# Reshaping an antibody against a Linum cystatin domain

Target, a cystatin domain-containing protein from Linum: MKAISFLITIATLSFFLSDATATGGWRPIENVNDEHVLEIAEFAVKTYSWQIGHSLELITVRRGVVQVVAGGKSYELVLTASPPHLDLEPVQYKAVVYENVFHVKKLVYFRPSYFTSSEATIKN

Starting antibody Fv: VH: EVQLQESGPSLVKPSQTLSLTCSVTGDSITSHGWNWIRKFPGNKLEYMGYIRTLGFAYYNPSLESRISITRDTSKNQYYLQLNSVTTEDTATYFCARKIRRIGLDYWGQGTTLTVSS VL: QAVVTQESALTTSPGETVTLTCRSSTGAAITPNNANWVQEKPDHLFTGLIGGKGKRFPGVPARFSGSLIGDKAALTITGAQTEDEAIYFCALPSGDYLVFGGGTKLTVL

Structure prediction before any mutation:
């Protein structure tokens, strides 16, 4: 049985689904252009760029949620990025960043988002 | 219609900080990319770095320990600081706009800066 | 760091077609979408010519075109004119910045 894998998957997904459970719940970020939100997004893009060995440039933050967790905050952002100086359409990503009370950041998740489900659901 | 104009001192002493201003009219510096480029004696160009719509700056690695590019959106200006200059930093300094996915289109007229004792 | 190589000088005549090339030492893929072409005329008068997708900037004459020839970016002037006498630089992407070539002095006699 894959119960442990399932539980780990559910815990991981809770950062991406804006779950309002016992961890204080996810709250929408009302101003995605807030200076600190942009710093979190830039950290995510640059950390991922370093991990994959290719430069990416943050283009915009579309939306995000934040959750107070033990020892800090967890940010889940939908952002777009593109290699700088190349003629390529920006790609949408989902990023999760943990920031502790000392402002030390850790990139938890960064992947292309093939599901802009909130926007697609609204259009449908 | 879009115009860029460099300003600042024409002479700086070795070990000092070079500081230049680019004043932009006809466009907002919160749009597109805003670059610093320099031309050395002998006609060699060096791309120094840029600042983009979200206010983050990006630099040529050869300058990264000494360079800072910032902006003031209320004045529609962006700035170059280059620390610890030497005579090898003597050049004509240009500001230029870069439109993402298109390229460098508008340039300033340049300002010549000499580093000399 | 990448080295970008251009011809140092070329000579052409009015009405002739001339092609300038631009090549990266890293062997990175070069497409018309990546190369930027810039013209310098006397007194540091820099003007963008060609950018992404080989696109001419507004006001650039139709005789200028950008393309890819093998592993090189190319700027072609079809029917060169005396006012095209200038230095032409290409710029290729490298990480977060651009690398300029050494420039090609085009003489039109």
């Amino acid at each position: 049985m894959k119960a442990i894998s399932f539980l780990i998957t559910i815990a991981t997904l809770s950062f991406f689904l804006s779950d309002a459970t016992a961890t204080g719940g996810w709250r929408p970020i009302e101003n995605v252009n807030d200076e600190h939100v942009l710093e979190i997004a830039e950290f995510a893009v640059k950390t991922y760029s370093w991990q994959i060995g290719h430069s990416l440039e943050l283009i915009t933050v579309r939306r995000g949620v934040v959750q107070v967790v033990a020892g800090g905050k967890s940010y889940e952002l939908v952002l777009t990025a593109s290699p700088p100086h190349l003629d390529l359409e920006p790609v949408q990503y989902k990023a999760v960043v943990y920031e502790n009370v000392f402002h030390v950041k850790k990139l938890v998740y960064f992947r292309p988002s093939y599901f802009t489900s909130s926007e697609a659901t609204i259009k449908n | 219609e879009v115009q860029l104009q460099e300003s600042g001192p024409s002479l700086v002493k070795p070990s000092q900080t070079l500081s230049l201003t680019c004043s932009v009219t006809g466009d907002s510096i919160t749009s597109h990319g805003w670059n610093w480029i320099r031309k050395f004696p002998g006609n060699k160009l060096e791309y120094m770095g840029y600042i983009r719509t979200l206010g983050f700056a990006y630099y040529n690695p050869s300058l990264e320990s000494r360079i800072s590019i910032t902006r003031d959106t209320s004045k529609n200006q962006y700035y170059l600081q280059l620390n610890s200059v030497t005579t090898e930093d003597t050049a004509t300094y240009f500001c230029a706009r870069k439109i993402r996915r298109i390229g460098l289109d508008y340039w300033g007229q340049g300002t010549t800066l000499t580093v000399s004792s | 760091q990448a080295v970008v190589t251009q011809e140092s000088a070329l000579t052409t005549s009015p009405g002739e077609t001339v092609t300038l090339t631009c090549r990266s030492s890293t062997g990175a893929a070069i497409t018309p979408n990546n190369a930027n072409w810039v013209q310098e005329k006397p007194d540091h008068l820099f003007t963008g010519l060609i950018g992404g997708k080989g696109k001419r900037f507004p006001g650039v004459p139709a005789r200028f075109s950008g393309s890819l020839i093998g592993d090189k970016a190319a700027l072609t002037i079809t029917g060169a004119q005396t006012e095209d006498e200038a230095i032409y630089f290409c710029a290729l992407p490298s990480g977060d910045y651009l690398v300029f070539g050494g420039g090609t002095k085009l003489t039109v006699l």

Antibody residues carry H: (heavy) or L: (light), while target residues have no prefix. Numbering runs sequentially along each chain, not by an antibody scheme.

The site spans helical residues L38, E42 and K46, strand residues E57 to I59, and a loop bearing H85, L86 and D87. All structures and binding effects here come from evaluating computer-built complexes, not from measurement. Each round modifies the running best, initially the starting design.

## 1. What do H:I102G and L:P32L do together?

The modelled interaction stays about the same. Neither isoleucine nor glycine at H:102 steadily contacts the target, and L:L32 only grazes L86 and L88. H:R52 gains a hydrogen bond to the L58 backbone without evident benefit, and neither substitution is kept.

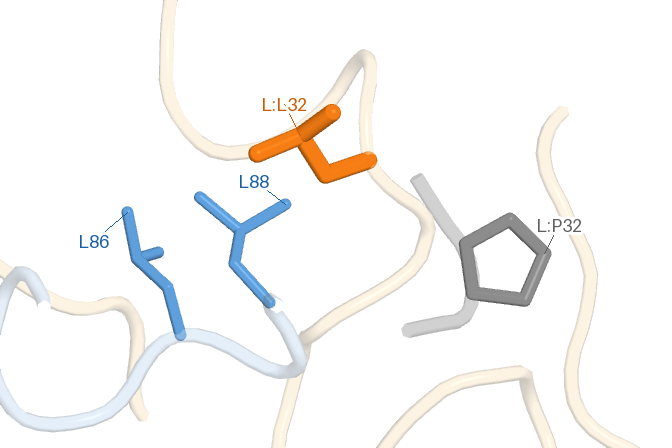
L:P32L near L86 and L88, with the old binder overlaid on the new pose; close-ups show old side chains gray, new ones orange and target residues blue. These views use one predicted model apiece and draw its polar contacts as dashes; the text counts only contacts that most of the models share.

## 2. How do L:G52R and L:P93H fare?

They are predicted to destabilize the complex greatly. L:P93 rests against H85 and L86, whereas L:G52 has no steady contact. The variant cannot be placed reliably on the target; either larger side chain might crowd the loop.

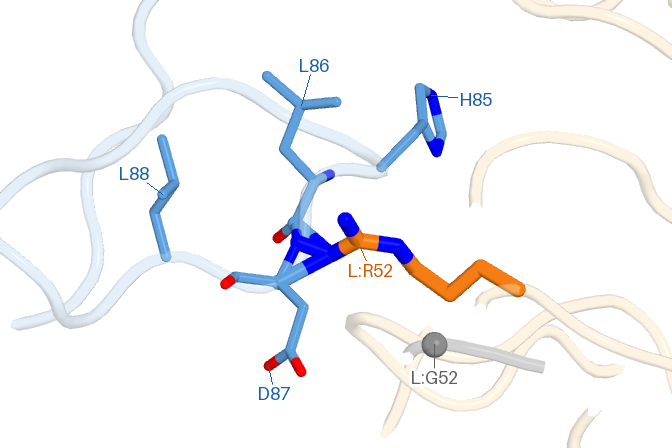
L:G52R beside H85, L86, D87 and L88.

## 3. What happens with H:R100V?

This substitution is expected to hurt. The arginine hydrogen-bonds to the L88 backbone and lies against P90. Valine's contacts are uncertain, but its short, nonpolar side chain cannot supply that bond, which may explain the loss.

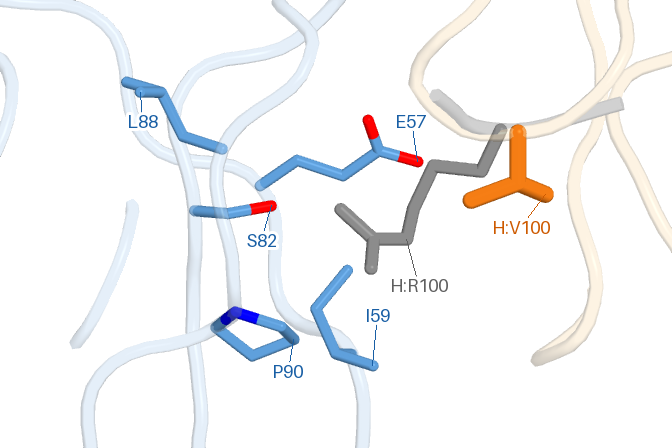
H:R100V with E57, I59, S82, L88 and P90.

## 4. What about H:L54T with H:K98R?

The modelled interaction gets much weaker. Originally H:L54 sits against L58 and H:K98 against H85; the variant has no dependable pose. Threonine offers less hydrophobic surface, and arginine's broad tip may fit poorly beside H85, but the effects cannot be separated.

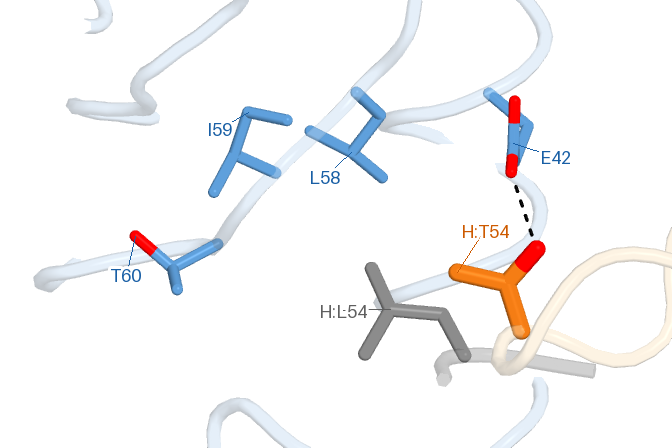
H:L54T near E42, L58, I59 and T60.

## 5. What follows from H:F56V and L:P93T?

The pair is expected to hurt badly. H:F56 covers L38 and E42 on the helix, while L:P93 meets H85 and L86. The new arrangement is unresolved, though removing both rings plausibly loosens two separate parts of the interface.

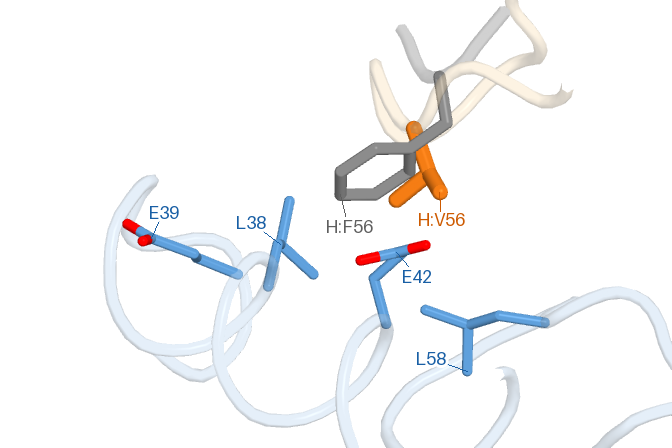
H:F56V with L38, E39, E42 and L58.

## 6. What does H:I102G do alone?

Predicted binding is essentially unchanged, as suits a position with no steady contact before or after. The hydrogen bond from H:R52 to the L58 backbone appears again, but the starting design remains the running best.

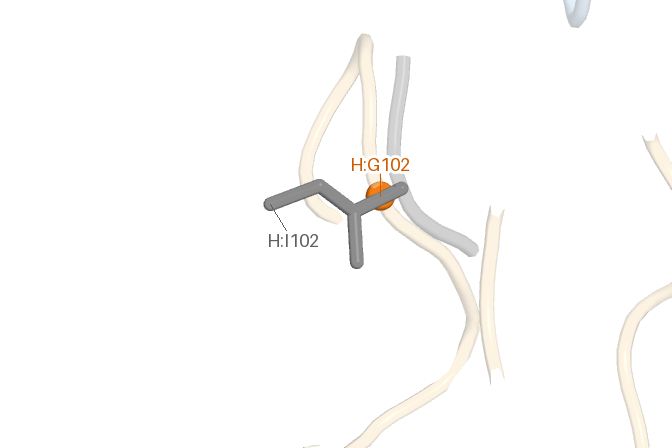
H:I102G, with no target residue close enough to draw.

## 7. How does L:D96E affect the complex?

It is predicted to destabilize it. L:D96 forms a salt bridge with K46, and its backbone hydrogen-bonds to H85. Glutamate keeps the charge but adds a methylene, perhaps making both contacts harder to satisfy together, though its placement is uncertain.

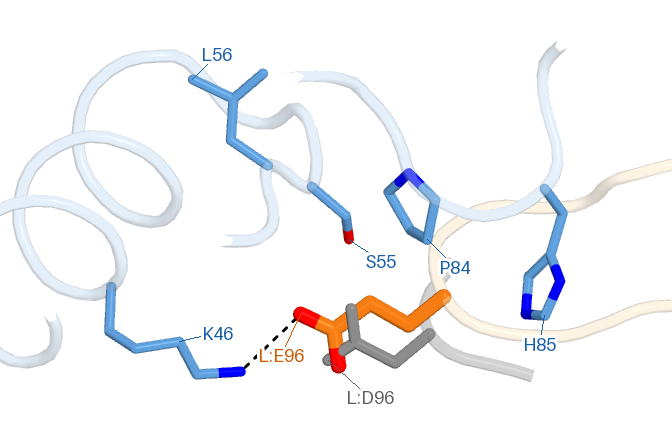
L:D96E among K46, S55, L56, P84 and H85.

## 8. What comes of L:P93S with L:G95L?

A much weaker modelled interaction results, with no trustworthy pose. Serine removes the proline ring beside H85 and L86, and leucine adds bulk where glycine skims S55, P84 and H85. Every replacement of L:P93 so far fares badly, but always with a partner substitution that could be responsible.

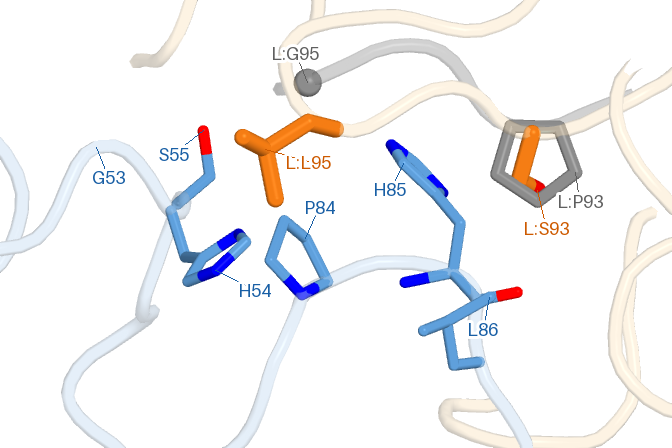
L:P93S and L:G95L overlaid on the earlier design's pose, near S55, P84, H85 and L86.

## 9. What does H:R52Y change?

Little changes in predicted binding. Tyrosine trades the salt bridge with E57 for packing against E57 and I59. Meanwhile H:Y50 settles against E57, and H:R100 leaves P90 and forms its own salt bridge with E57. These changes may cancel out, and the substitution is not kept.

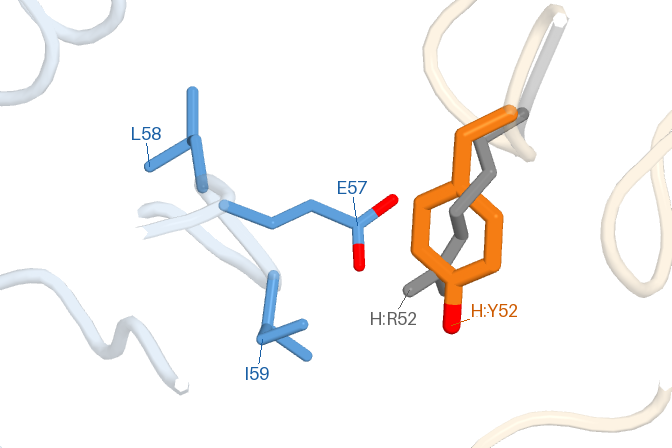
H:R52Y beside E57, L58 and I59.

## 10. How do L:N34G and L:G95Y fare?

Together they are expected to hurt. Glycine deletes the side chain that L:N34 lays against L86, while tyrosine puts a large ring close to the target's loops. Lost packing or crowding could be the cause, but the model settles on no clear arrangement.

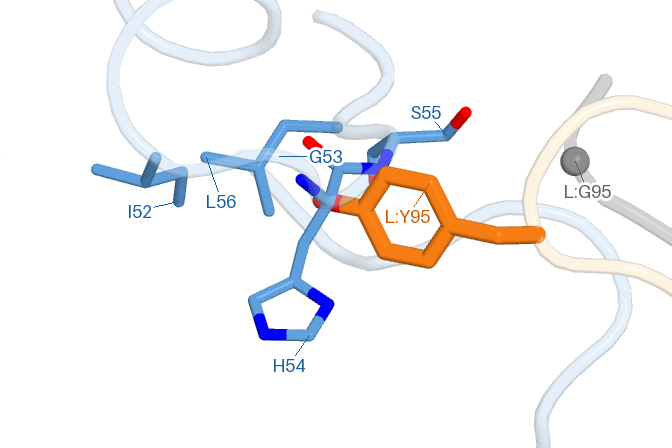
L:G95Y overlaid on the earlier design's pose, beside target residues I52 to L56.

## 11. What happens with L:L98I?

The modelled interaction gets far weaker. L:L98 presses against H85, and the variant's contacts cannot be established. Isoleucine has the same size but branches nearer the backbone, suggesting that shape matters here beyond hydrophobicity.

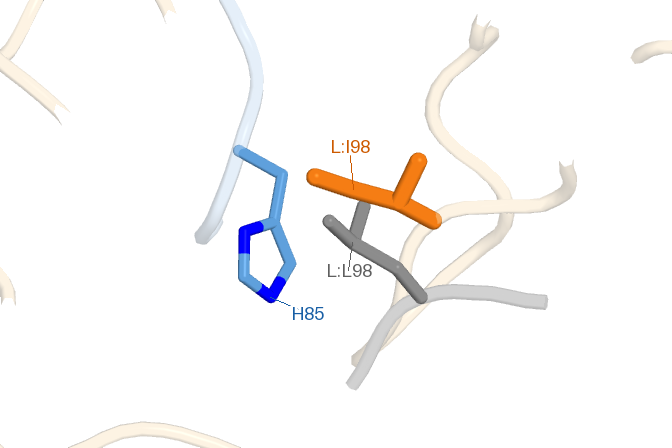
L:L98I next to H85.

## 12. What does H:R52N change?

It is predicted to stabilize the complex greatly, and this design becomes the running best. Asparagine replaces arginine's packing and salt bridge at E57 with a hydrogen bond. H:Y50 now also lies against E57, and H:R101 against L88.

A compact polar group may satisfy E57 while letting its neighbors settle. Tyrosine also removes the charge and brings the H:Y50 contact, without a predicted gain, so neither change seems sufficient.

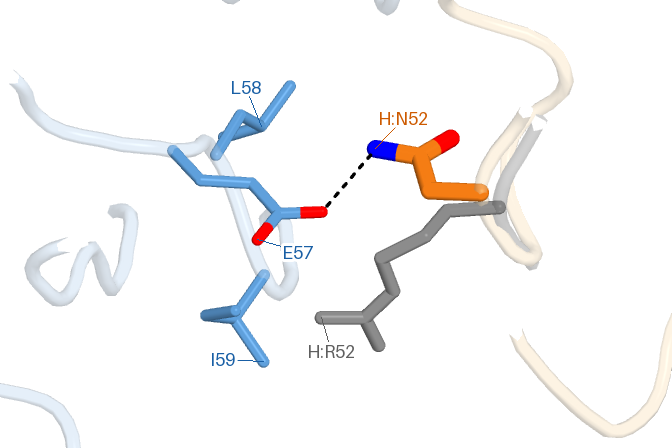
H:R52N beside E57, L58 and I59.

## 13. What do H:L54R and L:G52S do together?

They are expected to hurt severely. H:R54 exchanges leucine's packing against L58 for a hydrogen bond to its backbone and contact with L38. L:S52 meets D87 more fully than glycine does, and H:K98 hydrogen-bonds to the P84 backbone. However, H:R101 loses L88 and E89, including the E89 salt bridge. The losses apparently outweigh the additions.

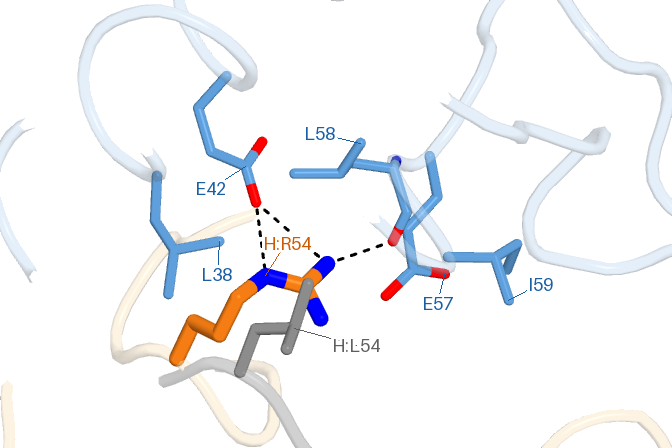
H:L54R with L38, E42, E57, L58 and I59.

## 14. What does L:P32L do alone?

The predicted effect is negligible, so it is not carried forward. In the running best, the proline only brushes D87, and leucine finds no lasting contact. As in round 1, the position looks peripheral.

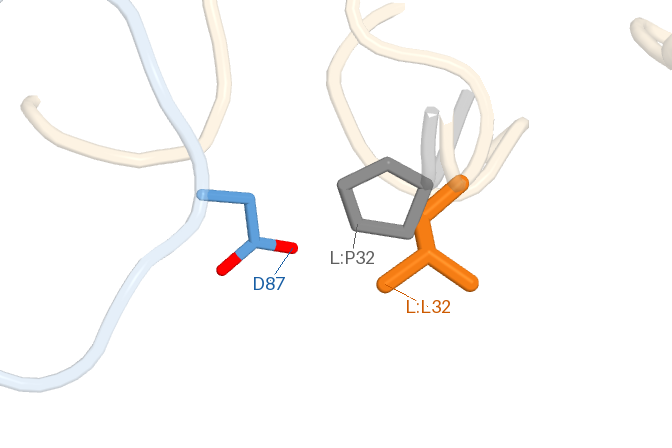
L:P32L near D87.

## 15. What about H:R100Y with H:R101I?

The modelled interaction gets weaker. H:Y100 loses arginine's contacts with I59 and P90. H:I101 touches L86 and D87 but cannot keep the salt bridges to D87 and E89. Although H:Y47 gains contact with H85, this acidic stretch seems to prefer a positively charged partner.

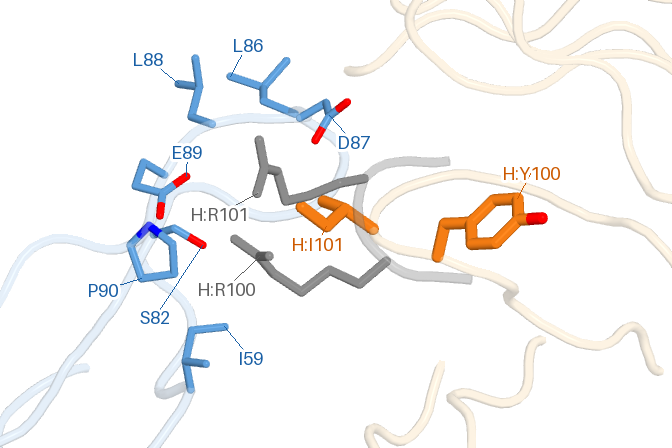
H:R100Y and H:R101I with I59, S82 and L86 to P90.

## 16. What comes of H:I99T with H:I102G?

The pair is expected to help, and both join the running best. H:99 has no steady target contact either way, and H:G102 makes only a faint new one with H85. Elsewhere, H:Y58 regains packing against K46 and L:D96 its salt bridge to that lysine. H:R101 loses packing against L88 and E89, and L:N34 loses a hydrogen bond to the D87 backbone.

Direct contacts do not explain the gain, which may reflect a reshaped CDR-H3. H:I102G alone is neutral in round 6, but that design lacks H:R52N, so H:I99T cannot take sole credit.

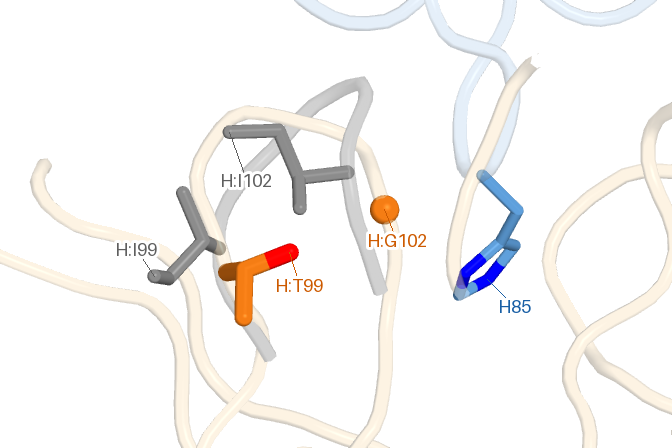
H:I99T and H:I102G with H85, the old binder overlaid on the new pose.

## What does this target want from a binder?

The best design overall carries H:R52N, H:I99T and H:I102G, and its modelled interaction is far stronger than the starting design's.

Final design: VH: EVQLQESGPSLVKPSQTLSLTCSVTGDSITSHGWNWIRKFPGNKLEYMGYINTLGFAYYNPSLESRISITRDTSKNQYYLQLNSVTTEDTATYFCARKTRRGGLDYWGQGTTLTVSS VL: QAVVTQESALTTSPGETVTLTCRSSTGAAITPNNANWVQEKPDHLFTGLIGGKGKRFPGVPARFSGSLIGDKAALTITGAQTEDEAIYFCALPSGDYLVFGGGTKLTVL

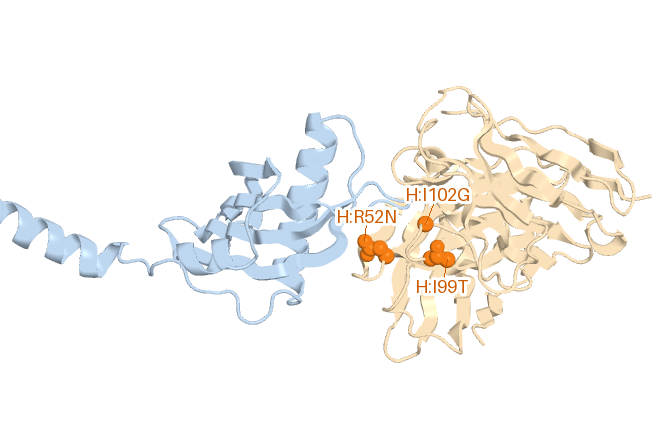
The whole final complex, with the target pale blue, the binder pale orange and side chains that differ from the start as orange spheres.

The predictions favor a close fit around H85 and L86, supplied by H:Y50, H:K98, L:N34, L:P93 and L:L98. On the strand, they favor hydrogen bonds to E57 from H:Y50 and a small, neutral H:N52, with hydrophobic H:L54 against L58. Aromatic H:F56 and H:Y58 cover the helix, while the short acid L:D96 pairs with K46 and basic H:R101 with D87.

They disfavor valine at H:100, and even the conservative L:L98I and L:D96E. On evidence from paired substitutions only, they also argue against replacing L:P93, adding bulk at L:G52 or L:G95, making H:L54 polar, shrinking H:F56 or removing the charge of H:R101.